# Swaps in a minibinder against a Vagococcus EIIA component

The target was the ascorbate-specific PTS system EIIA component from Vagococcus.

Target sequence: MLQSFLEKDLVRFESLSENTWQNAIKVSCQSLEDQGIVDSEYADELIGCVNEFGPYIVIIPGVAMPHSSQGSNHINGTAINLTIFDQEVVFDEEKKAKVFFTLAAQNPEEHMENISSLSELLMEDGLVDELQKLTNIDEYQALITNY

Starting binder sequence: NKPNSLPPEERRVEIERLLGKLEAAASKRDVEKFIEAQKEIKKLAEENDLSEEDKKLVRKKAVEQFKKIGPHIKNPLDFQEAFKLLVEVLRAAR

In silico complex, binder last:
């Protein structure tokens, strides 16, 4: 999974000019938008979902998994990307993340496959802590040789 | 490293009982009982040194049953909790 992000150009290191969770979601969608996997309205839809339900996308400490709470008309492919910010993004007192895995799936079955694959990745001991320390693609390449 | 709150022969019996609870909850689409079973499985795996065979069984069934109930969890907060517990179960049984 980690090597695939690199090969598909789906891993990015980003800074936020304004550190808000809304801007973080917009930036976290960019590699999927650039590849035509989602359209430009997908990020606004995800922001709407968080406004409605709260920050359900912060799945474990340090990790957000932006995804639609329902099916979306703004998805044209199935993929997961990885965006690592240089600052912690705060949703509320308890919900904070630096590592964003944005999901897009064209159907519920592919959605559940993406989610289950991510769960198996996130079980790796120390991986989330190591990802949060990364600052650039060269450090990412060095890290993934251990996995 | 783990305290081993159960003797080895009781660990397999308790694993099978709790996985049965997880499977039954998934089949009935009972999200509350599914989450309850996930919490119990997590605790068992955190407190006991499981065999490699039992760890693999727990991980396999945890993912399988999550994929089964997942499309039927309509509340995003319940989905978040169930996914978080899936990751925690996998970590405890790795």
């Amino acid at each position: 999974m980690l090597q695939s992000f690199l090969e598909k150009d789906l891993v990015r290191f980003e800074s936020l000019s304004e550190n808000t969770w809304q801007n973080a979601i917009k930036v976290s969608c960019q590699s999927l938008e650039d590849q035509g996997i989602v359209d430009s309205e997908y990020a606004d839809e995800l922001i709407g979902c968080v406004n409605e339900f709260g920050p359900y996308i912060v799945i474990i400490p340090g990790v957000a998994m932006p995804h639609s709470s329902q099916g979306s008309n703004h998805i044209n492919g199935t993929a997961i990307n990885l965006t690592i910010f240089d600052q912690e993004v705060v949703f509320d007192e308890e919900k904070k993340a630096k590592v964003f895995f944005t999901l897009a799936a064209q159907n519920p079955e592919e959605h559940m496959e993406n989610i289950s694959s991510l769960s198996e990745l996130l079980m790796e001991d120390g991986l989330v802590d190591e990802l949060q320390k990364l600052t650039n693609i060269d450090e990412y390449q060095a890290l993934i040789t251990n996995y | 490293n783990k305290p081993n709150s159960l003797p080895p022969e009781e660990r397999r019996v308790e694993i099978e009982r709790l996985l049965g609870k997880l499977e039954a909850a998934a089949s009935k689409r009972d999200v509350e009982k599914f989450i309850e079973a996930q919490k119990e499985i997590k605790k068992l795996a955190e407190e006991n040194d499981l065999s490699e065979e039992d760890k693999k069984l727990v991980r396999k069934k945890a993912v399988e049953q999550f994929k089964k109930i997942g499309p039927h969890i309509k509340n995003p907060l319940d989905f978040q909790e169930a996914f978080k517990l899936l990751v925690e179960v996998l970590r405890a049984a790795r």

All structures and binding effects were computed, not measured.

## R59→D

The R59→D design was compared with the starting binder, and its predicted binding was far worse. In binder helix 3, R59 had rested against target M123, which the aspartate hardly reached. Arginine's long hydrocarbon stem probably suited the methionine better than a short, charged side chain did.

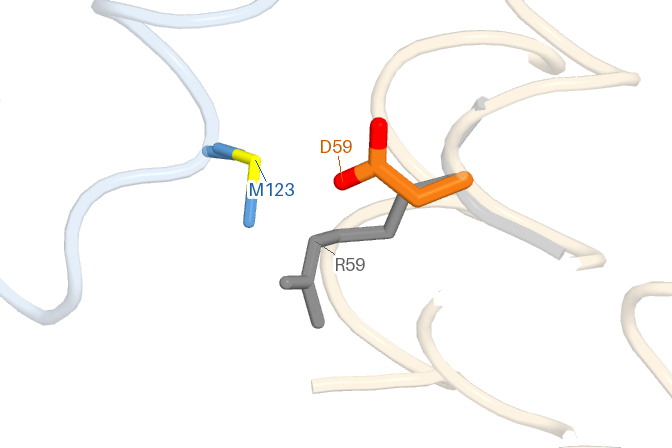
R59→D beside target M123, with the old side chain in gray, the new one in orange and the target in blue. Only one of the repeated predictions is pictured each time, with dashes for its possible hydrogen bonds; the text counts only contacts that most of the models share.

## V87→A + R91→K

V87→A + R91→K in binder helix 4 was expected to lower affinity sharply. V87 had packed against target S119 and L122, whereas alanine only grazed the surface. Lysine kept R91's contact with target M123 but lost its hydrogen bond to the target L122 backbone. Either loss could have mattered, and new contacts elsewhere did not compensate.

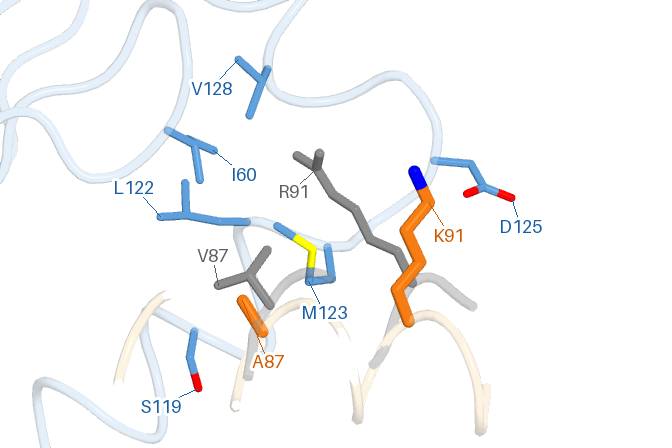
V87→A + R91→K near target S119, L122 and M123.

## G70→I + R91→W

With G70→I + R91→W, much of the predicted affinity was lost. Binder G70, in helix 3, had sat at the edge of target M112. No reliable bound arrangement emerged for this design, so contacts could not explain the result, although tryptophan was unlikely to reproduce arginine's bond to the target backbone.

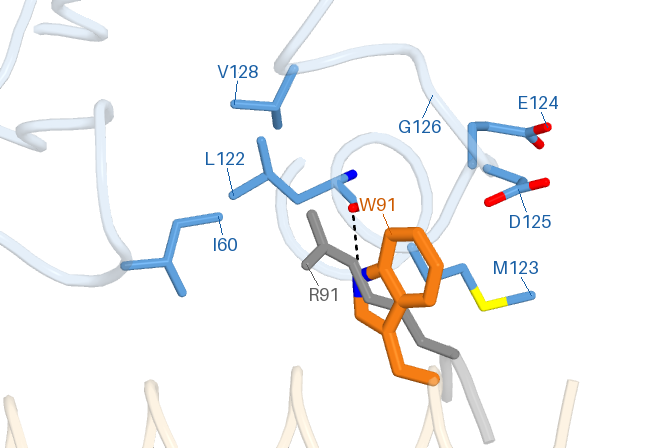
R91→W with target L122, M123, D125 and their neighbors.

## P71→I

Given P71→I, the binder was predicted to bind about as well as before. Isoleucine kept this helix 3 position against target M112 and also reached target P108, while binder F83 lost contact with target M65. The larger side chain offered no evident advantage and was not kept.

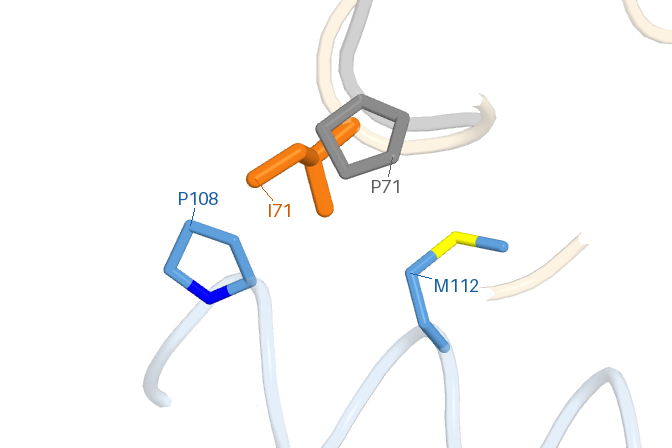
P71→I beside target P108 and M112.

## R94→Q

The R94→Q design was judged about equal to the current lead in predicted binding. The binder's last residue gave up a salt bridge with target D125 and settled against target M123. An ion pair at a chain end may have been too exposed or mobile to contribute much. The starting binder remained the lead.

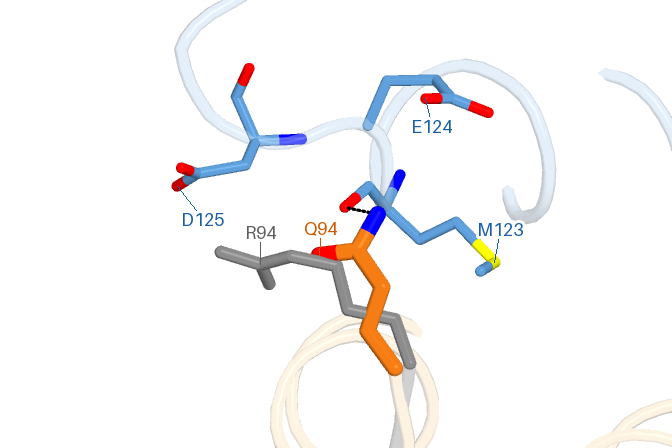
R94→Q near target M123, E124 and D125.

## Q80→S

Q80→S in binder helix 4 was expected to raise affinity. Glutamine had lain against target Y56 and hydrogen-bonded to the target V58 backbone. Serine kept the packing and bonded instead to the target's Y56 backbone and H67. The backbones of binder P71 and I73 also gained hydrogen bonds to target Q70, suggesting that a small polar residue let the binder sit closer to these target loops. This design became the current lead.

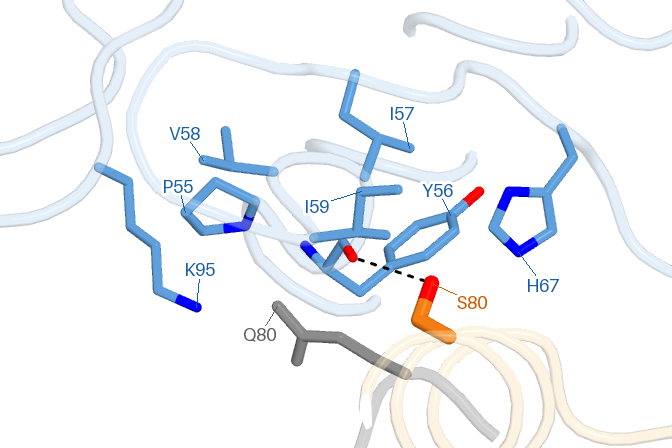
Q80→S among target Y56, V58, H67 and nearby residues.

## S80→N + R94→Q

As a result of S80→N + R94→Q, modelled affinity fell. Asparagine touched target Y56 and I59 but made neither of serine's hydrogen bonds, and the bonds to target Q70 disappeared. Binder Q94 again lacked the salt bridge to target D125. Since R94→Q alone had changed little in the starting binder, position 80 was the likelier cause.

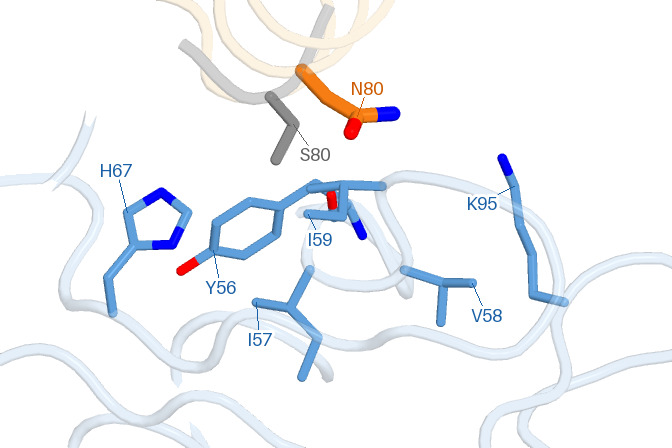
S80→N near target Y56, I59 and H67.

## V63→I + L77→V

Given V63→I + L77→V, the binder was predicted to bind better. In helix 3, V63 had only skimmed target S116 and S119, while the longer isoleucine packed against target E120. In helix 4, valine retained leucine's contacts with the target aromatics F53 and Y56. Added reach or a neater fit could have helped, but neither swap was tried alone. Both joined Q80→S in the current lead.

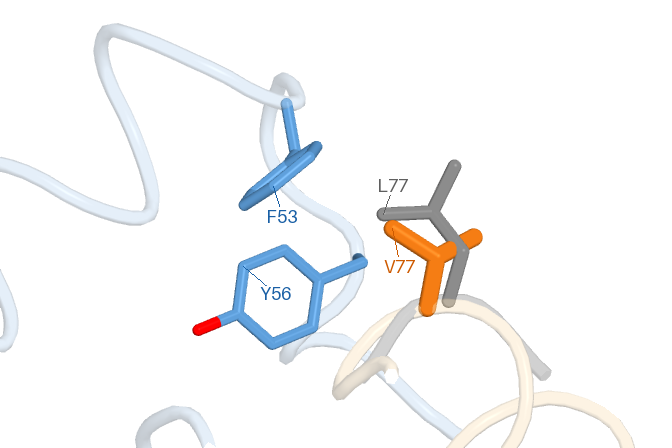
L77→V beside target F53 and Y56.

## F79→H + F83→Y

Set against the current lead, F79→H + F83→Y had worse computed binding. In binder helix 4, F79 had covered target M65, H67, M112 and I115, whereas histidine made only glancing contacts. Binder Y83 added hydrogen bonds to the target backbone at I115 and S119 but lost phenylalanine's packing with target L118 and L122. This largely nonpolar patch seemed to favor nonpolar rings, though the two effects were not separated.

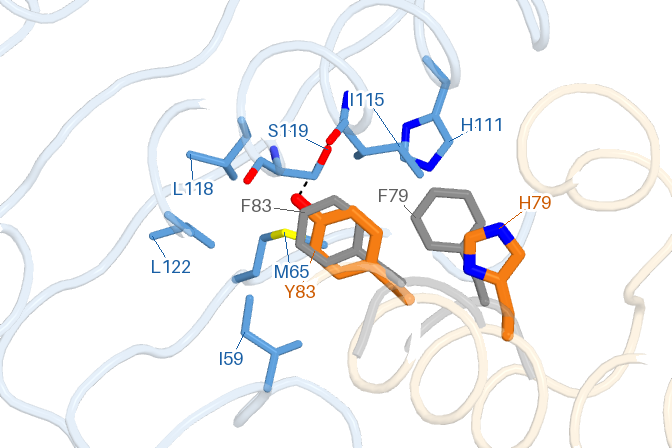
F79→H + F83→Y with target M65, I115, L118, S119, L122 and their neighbors.

## R59→E + K67→N

R59→E + K67→N in binder helix 3 was expected to weaken binding. Glutamate, like aspartate earlier, scarcely met target M123. K67 had lain along target M112 and S116 and formed a salt bridge with target E113, while asparagine offered only a hydrogen bond to S116. Losing length and positive charge probably suited this partly acidic surface poorly.

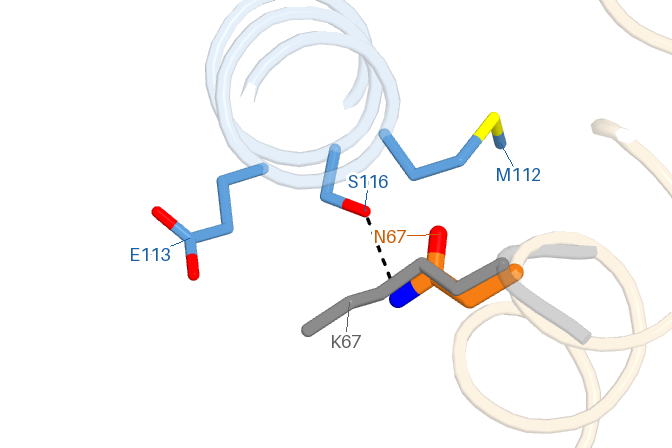
K67→N near target M112, E113 and S116.

## K84→R + L90→Y

With K84→R + L90→Y in binder helix 4, predicted affinity dropped. Arginine loosened the contact that lysine had made with target I59. Tyrosine stayed on target M123 but lost leucine's contact with target S119. Contacts also shifted at binder I63, K67 and R94, so the bulkier pair may have disturbed the seating of both helices.

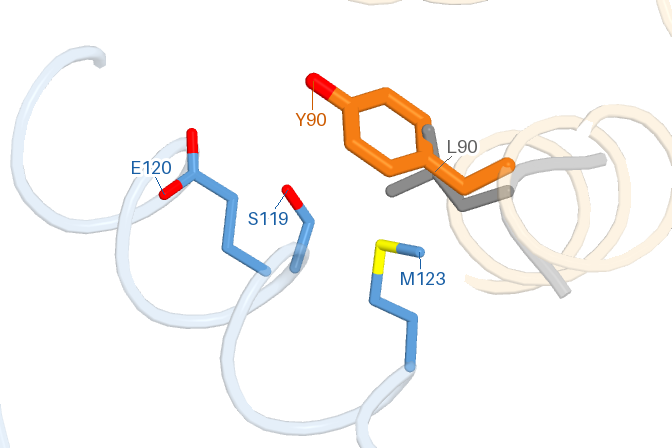
L90→Y beside target S119, E120 and M123.

## K67→Y + G70→I

Given K67→Y + G70→I, the binder was expected to bind far worse. Tyrosine still touched target M112 but could not replace the salt bridge to target E113. Isoleucine reached target M112 and I115, while binder F66 and F79 both lost M112. A side chain in the space left by glycine may have displaced those rings.

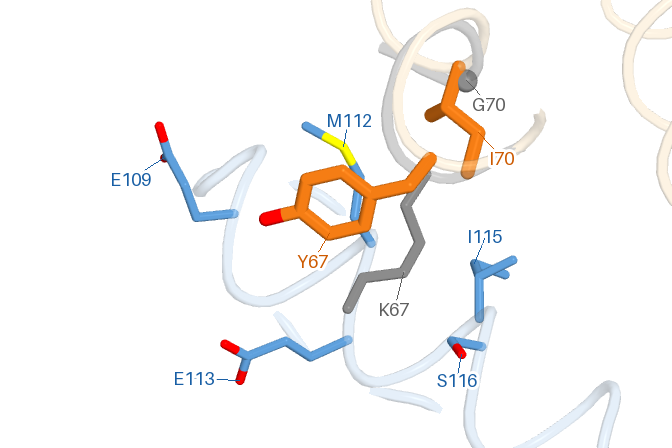
K67→Y + G70→I near target M112, E113, I115 and S116.

## S80→F

The S80→F design fell far below the current lead in predicted binding. The ring spread over target Y56, I57, I59, M65 and H67, but serine's hydrogen bonds vanished, as did those from the binder backbone to target H67 and Q70. As with glutamine and asparagine, a residue larger than serine appeared to prevent the close polar fit.

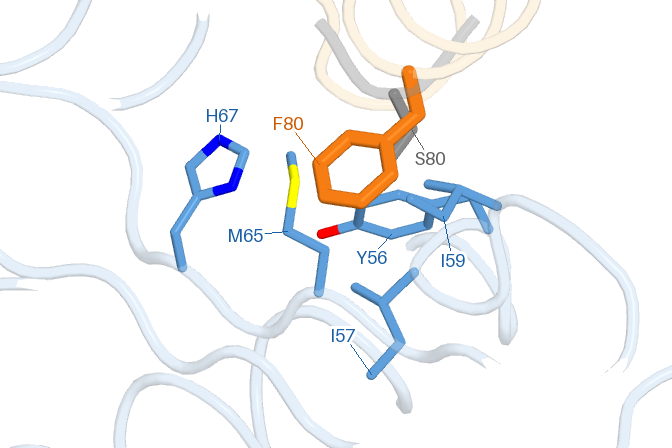
S80→F among target Y56, I57, I59, M65 and H67.

## K84→V

K84→V in the binder was expected to leave affinity about the same. Valine maintained the contact with target I59 and removed a positive charge near target K95. That repulsion had probably been weak, and the swap was not carried forward.

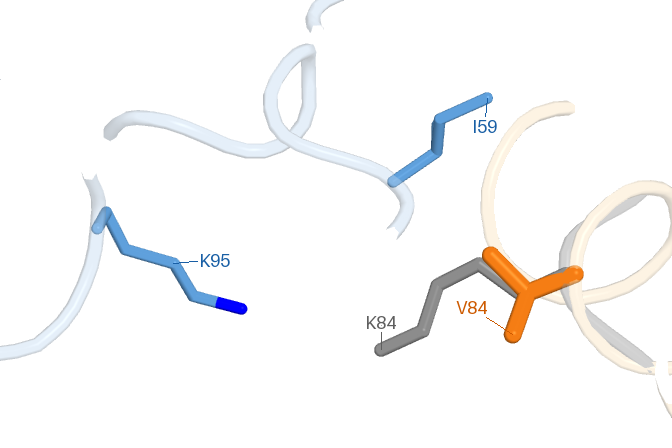
K84→V beside target I59 and K95.

## K67→D + G70→D

As a result of K67→D + G70→D, computed affinity declined. Binder D67 hydrogen-bonded to target S116, and binder D70 to target H111 and, through its own backbone, target Q70. However, the salt bridge to target E113 was gone, and binder F66 and F79 again left target M112. The new bonds apparently did not repay those losses.

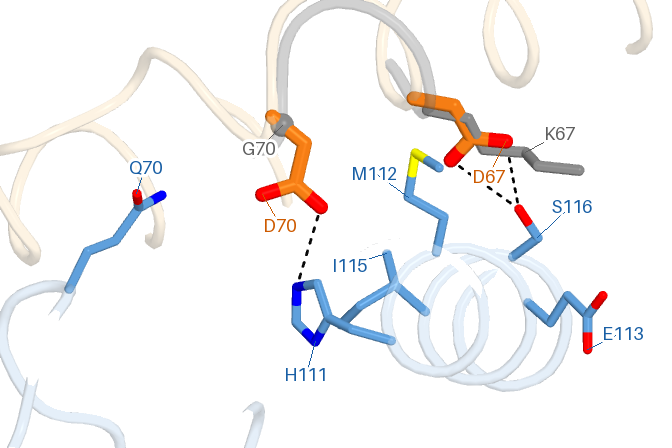
K67→D + G70→D near target Q70, H111, M112, E113 and S116.

## L86→K

Given L86→K in helix 4, the binder was predicted to bind worse. Lysine kept leucine's contact with target S119 and added a hydrogen bond to it, while binder K67 lost contact with target S116. Partly burying a charge may have cost more than the bond returned.

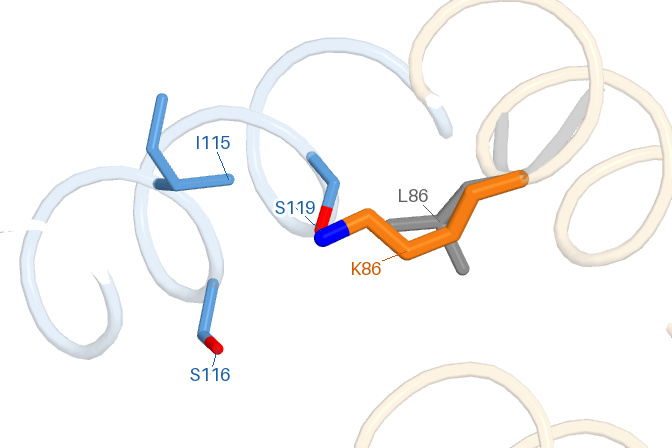
L86→K beside target I115, S116 and S119.

## V63→I + L77→V + Q80→S

The best design overall carried V63→I + L77→V + Q80→S. It was predicted to bind far better than the starting binder, and its interface was modelled with confidence.

Final binder sequence: NKPNSLPPEERRVEIERLLGKLEAAASKRDVEKFIEAQKEIKKLAEENDLSEEDKKLVRKKAIEQFKKIGPHIKNPVDFSEAFKLLVEVLRAAR

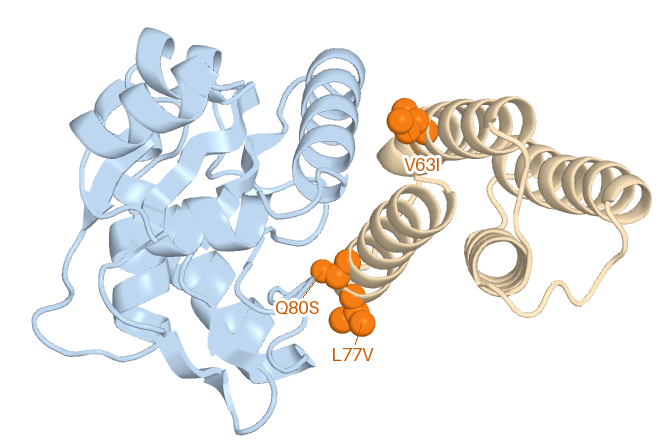
The final complex, with the target in pale blue, the binder in pale orange and the swapped side chains as orange spheres.

The predictions favored a nonpolar core on binder helices 3 and 4. F66 and F79 covered target M112 and I115, while F83, L86, V87 and L90 lined the target helix around S119, L122 and M123. Binder I63 met target E120, and binder P76 and V77 met target F53 and Y56. The clearest single gain came from a small hydrogen-bonding serine at binder position 80. Long basic residues were favored around the core, with binder R59 on target M123, K67 paired with target E113 and R91 bonded to the target L122 backbone, though the last two were only changed alongside other swaps.

Binder positions 71, 84 and 94 each tolerated the single swap tried. The predictions argued against larger residues at 80, acids at 59 and lysine at 86. On the evidence of paired swaps, they also disfavored replacing G70, making the rings at 79 and 83 more polar, shrinking V87 or enlarging L90.